Side-chain changes in a minibinder for a DUF465 domain-containing protein

The site on this DUF465 domain-containing protein posed a problem of mixed chemistry. Its helical surface places small and nonpolar residues beside arginines and acids, so an 89-residue minibinder had to cover greasy groups while leaving charged ones with either a partner or access to water. All structures and binding effects were predicted by computer, and none was measured.

Target sequence: MATEDPGKIAAQLVELRVEHRDLDEAIARLAADRGADELTLKRLKKRKLRIKDMITALESRLIPDLDA

Starting binder sequence: SEEEVERLIRELEELLREFERLLEEFERRAGADDPAAVAFERALRKAEEALRRVKREEKSAREKADILRRLIEEVRQFIRIIRILLRMQ

Here is the predicted structure of the unmutated complex.
């Protein structure tokens, strides 16, 4: 069970969103490089997707009314 | 377009000022060493750096606008979260 402290959940959520953006930028830069390692690119994309899933899970626990 | 990029920059700057104001209030109430306060401060600084990077990069207006829209949405989410925490305090 994840922590019940909203402040700690919020801290994790903010950190994951920052990491997600950093990965998005790194992926874009690597993808534009003709010499880019395809395995590295696929690994980064997989990590980005995993971070997105973690963000979704944490949002549902911190802010249940986030859905429009 | 270059006009759209300028609009997005202004919107992001307004959001960053609001984020900073809310963070200052949260730090006053919860303490600057609170884990959420530390995370928000880092997020604010990284968003400011990302804006500076977009301004100096040699990218098309379309590419800059796409980056700015993502940053704006991210900062809006940070503001939403900190407002929720402030209401809980």
């Amino acid at each position: 069970m994840a922590t019940e402290d909203p402040g700690k959940i919020a801290a994790q959520l903010v950190e994951l969103r920052v990491e997600h953006r950093d990965l998005d930028e790194a992926i874009a830069r690597l993808a534009a490089d003709r010499g880019a390692d395809e395995l590295t690119l696929k690994r980064l994309k997989k990590r980005k997707l995993r971070i997105k899933d973690m963000i979704t899970a944490l949002e549902s626990r911190l802010i249940p009314d986030l859905d429009a | 377009s270059e006009e759209e990029v300028e609009r997005l920059i202004r919107e992001l700057e307004e959001l960053l000022r609001e984020f900073e104001r809310l963070l200052e209030e949260f730090e006053r109430r919860a303490g600057a060493d609170d884990p959420a306060a530390v995370a928000f401060e880092r997020a604010l600084r990284k968003a400011e750096e990302a804006l500076r990077r977009v301004k100096r990069e040699e990218k098309s207006a379309r590419e800059k606008a796409d980056i700015l829209r993502r940053l704006i949405e991210e900062v809006r989410q940070f503001i939403r979260i900190i407002r929720i925490l402030l209401r809980m305090q």

The starting design met the target with its second and third helices. Each mutant was made from the best design so far and compared with it, and every change named is in the binder.

The first mutant combined A36S and E74Q. Binder A36 had rested on target G7, while E74 had lain against target R21 and formed a salt bridge with it. The pair was predicted to hurt binding. No reliable bound structure emerged, so neither a polar group beside G7 nor the loss of the charge could be singled out as the cause.

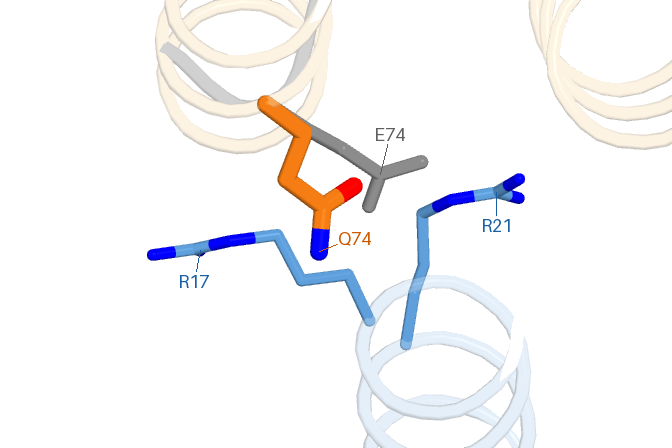
E74Q near target R17 and R21, with the mutant laid onto the earlier design's pose, the old side chain gray, the new one orange and target residues blue. Only one of the repeated predictions is pictured each time, with dashes for its possible hydrogen bonds; the text follows the consensus of the predictions, so the two can differ.

A39L and R53Y came next. Binder A39 had touched target A11 and V14, and R53 had been paired with target E25. Predicted binding moved downward, and the binder's placement became uncertain. Leucine may have been too large for the alanine's space, although the tyrosine could also have contributed.

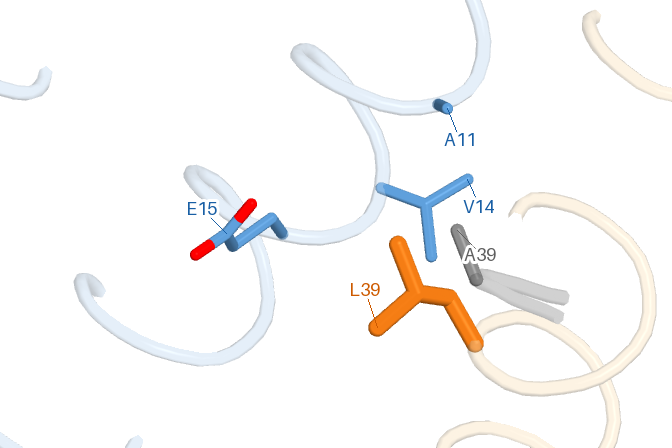
A39L with target A11, V14 and E15.

R70M replaced a third-helix arginine that had formed a salt bridge with target D24. In the model, the result was rough parity with the best design so far, and the change was not kept. Methionine lay against target R21, while binder I81 reached target L62 and binder A36 left target G7. The salt bridge was apparently dispensable, or the new packing made up for it.

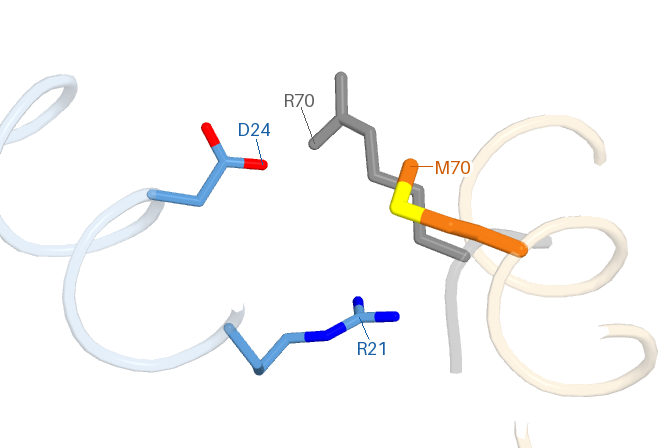
R70M with target R21 and D24.

A43Q lengthened a second-helix residue that had only grazed target V14 and V18. With this change, the complex was expected to be less stable. The model gave no dependable arrangement, plausibly because a longer, polar side chain fitted poorly over two valines.

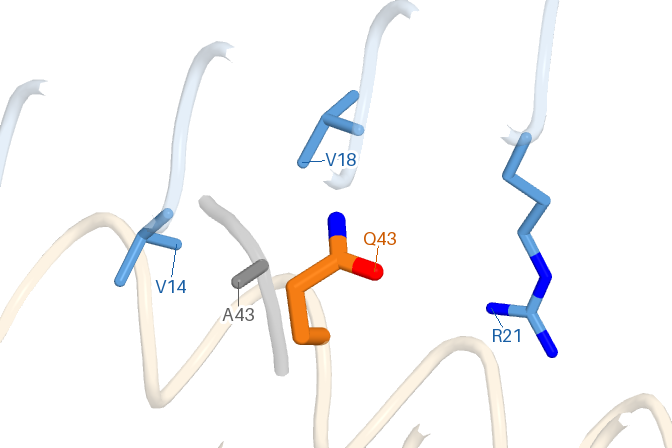
A43Q with target V14, V18 and R21.

R53E and E74I altered the binder's salt-bridge partners for target E25 and R21, respectively. The predictions indicated that this mutant probably bound worse, and they did not settle on a pose. Glutamate at position 53 may have repelled E25, and β-branched isoleucine is a relatively awkward fit in a helix, but their effects were not separated.

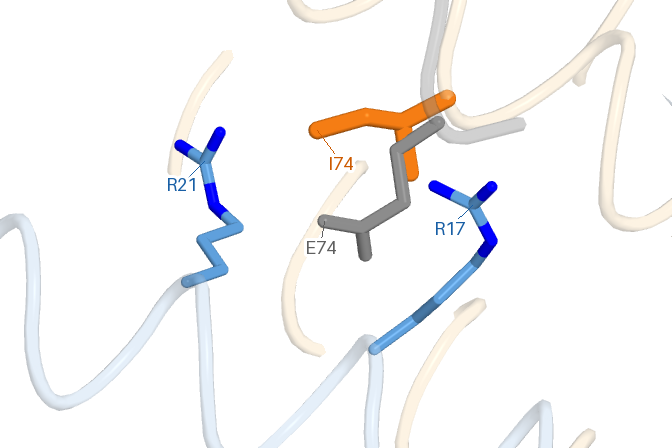
E74I with target R17 and R21.

Binder L23, on the first helix, had made no lasting contact with the target when it was changed to valine. L23V did not appreciably alter predicted binding and was set aside. Valine also stayed clear of the target, consistent with a position outside the interface, although binder I81 picked up target L62.

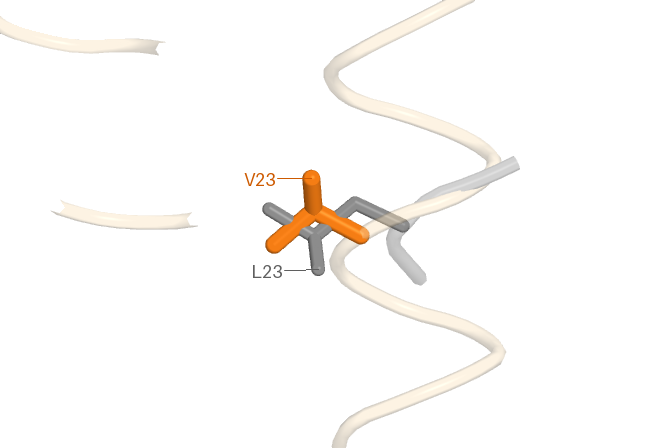
L23V, with no target residue close enough to be drawn.

F40Y added a hydroxyl to a binder ring that had sat against target V14. The computed direction of binding was downward. No trustworthy complex was obtained, which suggested that this nonpolar spot had no room or hydrogen-bond partner for the hydroxyl.

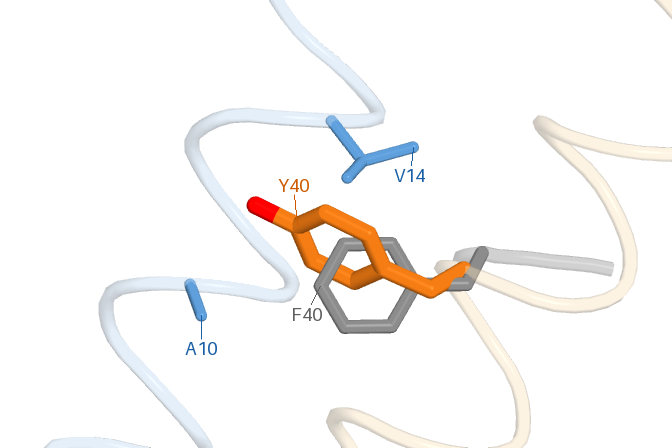
F40Y with target A10 and V14.

F40L exchanged the same ring, still against target V14, for a smaller aliphatic group. Predicted binding was about level with the best design so far, and the change was not adopted at this stage. Leucine kept the V14 contact. Binder A36 shifted from target G7 to A11, I81 gained target V14 and I84 gained target L62, whereas A39 lost target A11 and R80 lost target L66. Covering V14 apparently did not require an aromatic ring.

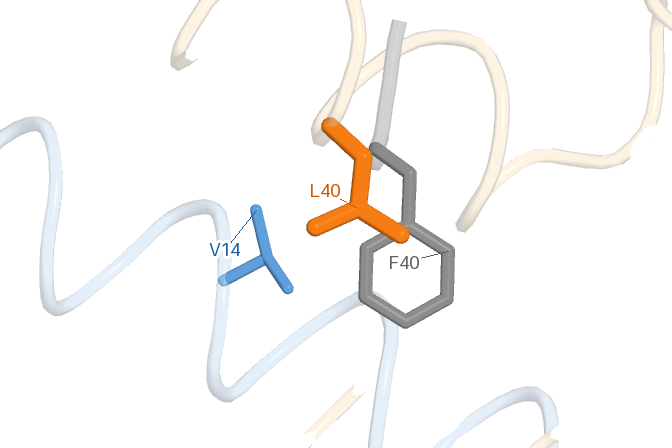
F40L with target V14.

R53L and R70K changed the binder arginines paired with target E25 and D24. With both in place, the modelled complex was about as stable as before, and neither was retained. Lysine preserved the salt bridge to D24, while leucine found no regular partner. The link to E25 therefore seemed to contribute little.

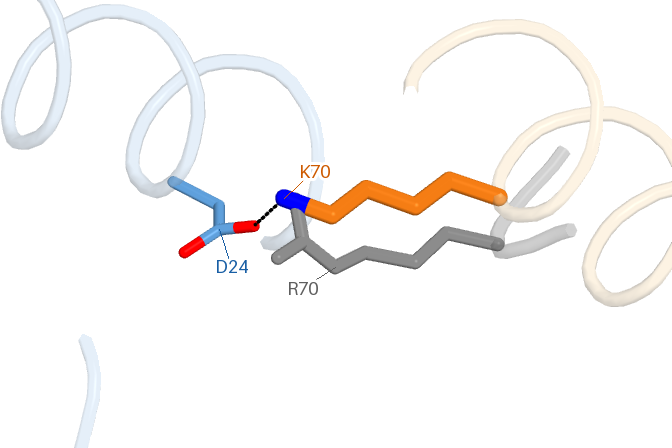
R70K with target D24.

R53V changed the binder's partner for target E25 on its own. According to the model, this mutant probably bound about the same, and it was not carried forward. Valine made no persistent contact, again suggesting that the salt bridge was expendable. Its removal alone was thus unlikely to explain the losses in the mutants containing R53Y or R53E.

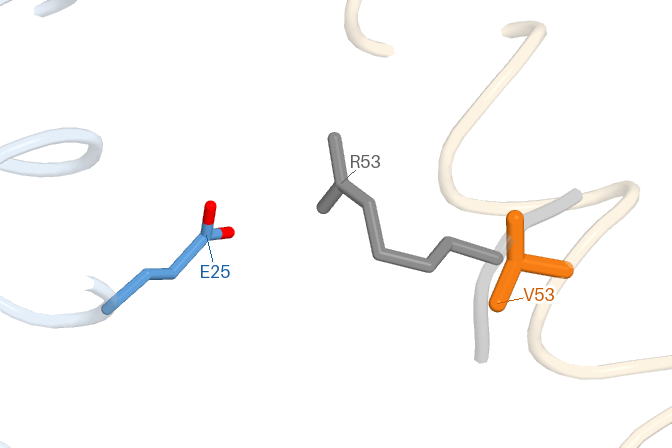
R53V with target E25.

F78W enlarged a third-helix residue that had rested on target V14 and R17. It was predicted to weaken binding. The binder could no longer be placed with confidence, perhaps because the indole was too bulky for the space against the target helix.

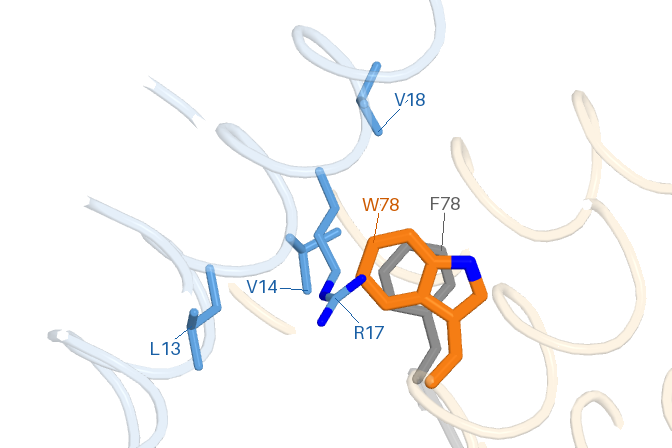
F78W with target L13, V14, R17 and V18.

A39K and F78A changed two binder residues around target V14, with A39 also touching target A11 and F78 touching target R17. Binding went down in the prediction, which yielded no well-defined complex. Lysine would have brought a long, charged group into a tight nonpolar contact, and alanine would have left V14 less covered. Either could account for the loss.

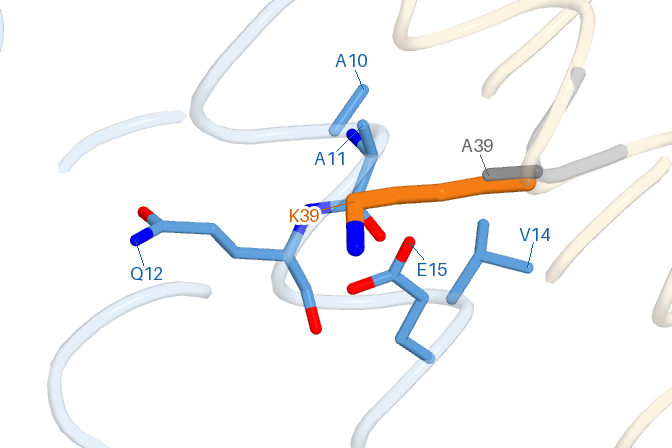
A39K near target A10, A11, Q12, V14 and E15, with the mutant laid onto the earlier design's pose.

K46F replaced a binder lysine that had lain across target V18 and formed a salt bridge with target D22. The computed result was a loss relative to the best design so far, with no credible bound pose. Lysine probably suited this boundary because its carbon chain could cover the valine while its amine met the acid, a pairing that phenylalanine cannot make.

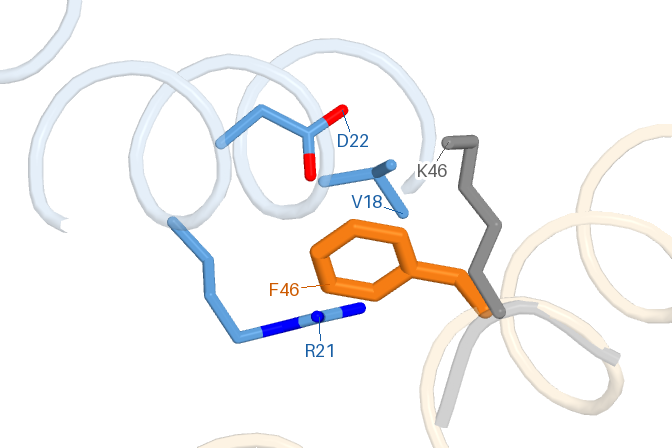
K46F near target V18, R21 and D22, with the mutant laid onto the earlier design's pose.

A50D placed an acid on the second helix, where alanine had only brushed target R21. With this change, the complex was predicted to be more stable, and the mutant became the best design so far. Aspartate formed a salt bridge with R21. The gain likely came from giving the arginine a further charged partner at a position that had contributed little.

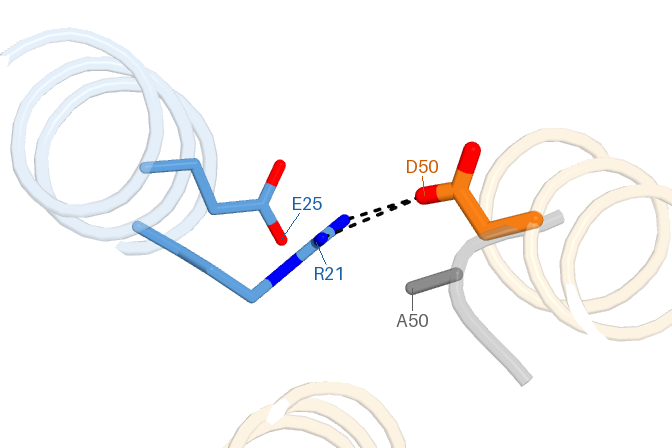
A50D with target R21 and E25.

F40L was then combined with I67M on the design carrying A50D. Binder F40 had touched target V14, whereas I67 had had no consistent target contact. By prediction, the mutant probably bound better, and both changes were kept. Leucine remained on V14 and methionine made no stable contact, so the contacts did not explain the gain. F40L had been neutral in the starting design, but I67M was never tested alone, and the credit could not be assigned.

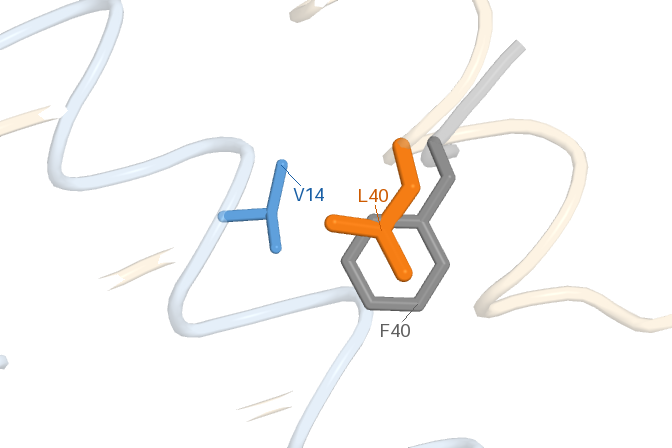
F40L with target V14.

E74L put a nonpolar side chain in place of the binder glutamate that had packed and paired with target R21. It helped predicted binding and was carried forward. Leucine lay against both target R17 and R21. Binder R80 gained a salt bridge with target E59 and M88 reached target L62, while F78 lost target R17 and I81 lost target L13.

The carbon stems of arginines offer a surface for nonpolar packing, and binder D50 may have made the charge at position 74 unnecessary. The earlier glutamine and isoleucine substitutions had lacked D50 and had come with other changes, so they were not direct comparisons.

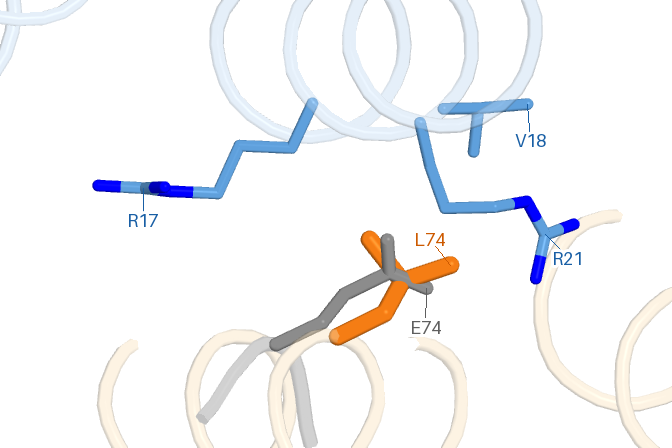
E74L with target R17, V18 and R21.

F78L reduced a binder side chain that by then rested on target V14 and V18. Predicted binding moved upward, and this mutant became the best design so far. Leucine kept V14, and binder I81 also closed onto that valine. Binder R70 lost its salt bridge to target D24, L85 left target P6, and D50 came near the like-charged target D22. Taken with the tryptophan and alanine mutants, this suggested that a medium-sized nonpolar group let the helices fit best.

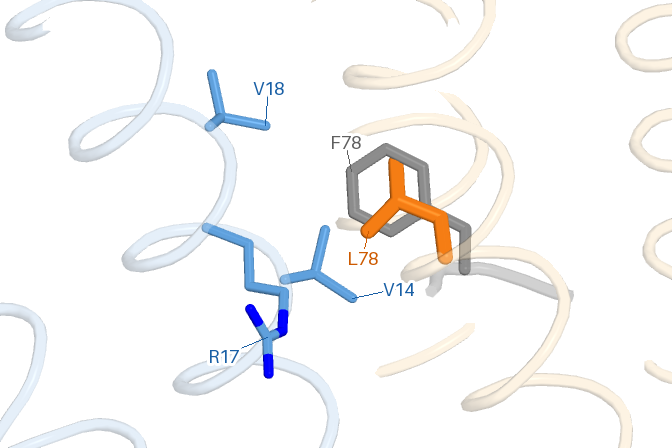
F78L with target V14, R17 and V18.

F26Y added a hydroxyl to a first-helix binder residue that had held no sustained contact with the target. The modelled outcome was near parity, and the change was not kept. Tyrosine likewise remained out of steady contact, which probably explained the tolerance.

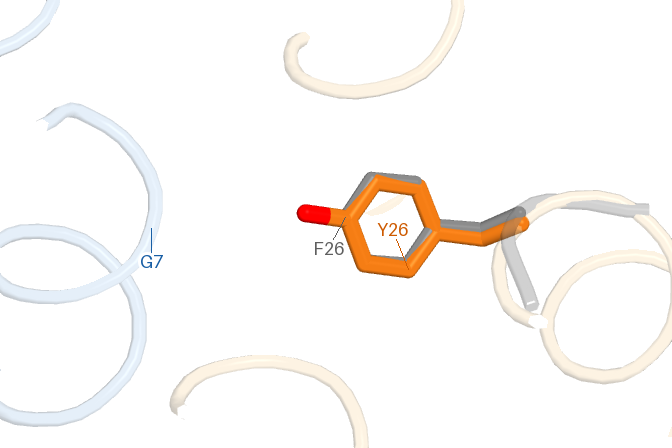
F26Y with target G7.

The best design overall carried F40L, A50D, I67M, E74L and F78L. It was predicted to bind far better than the starting design, and its interface was modelled with confidence. In that complex, binder M67 rested on target E25, binder R70 paired with E25, and binder L74 spanned target R17, V18 and R21.

Final binder sequence: SEEEVERLIRELEELLREFERLLEEFERRAGADDPAAVALERALRKAEEDLRRVKREEKSAREKADMLRRLIELVRQLIRIIRILLRMQ

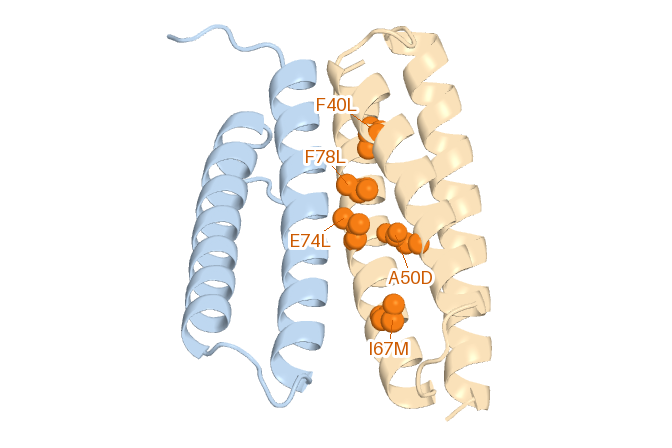
The final complex, with the target pale blue, the binder pale orange and the side chains that differ from the start as orange spheres.

Overall, the predictions favored close nonpolar coverage of target V14, using leucines at binder positions 40 and 78 and alanines at 39 and 43. At the charged part of the site, they favored K46 across target V18 and D22, D50 paired with target R21, and L74 along the target's arginine stems. Binder I81, I84, L85 and M88 extended the modelled interface over target P6, A10, L13, L62 and I63, although none was varied. The original salt bridges at binder positions 53 and 70 appeared optional. The predictions argued against tyrosine at 40, glutamine at 43, phenylalanine at 46 and tryptophan at 78 and, less certainly because the evidence came from paired changes, against enlarging A39 or cutting position 78 down to alanine.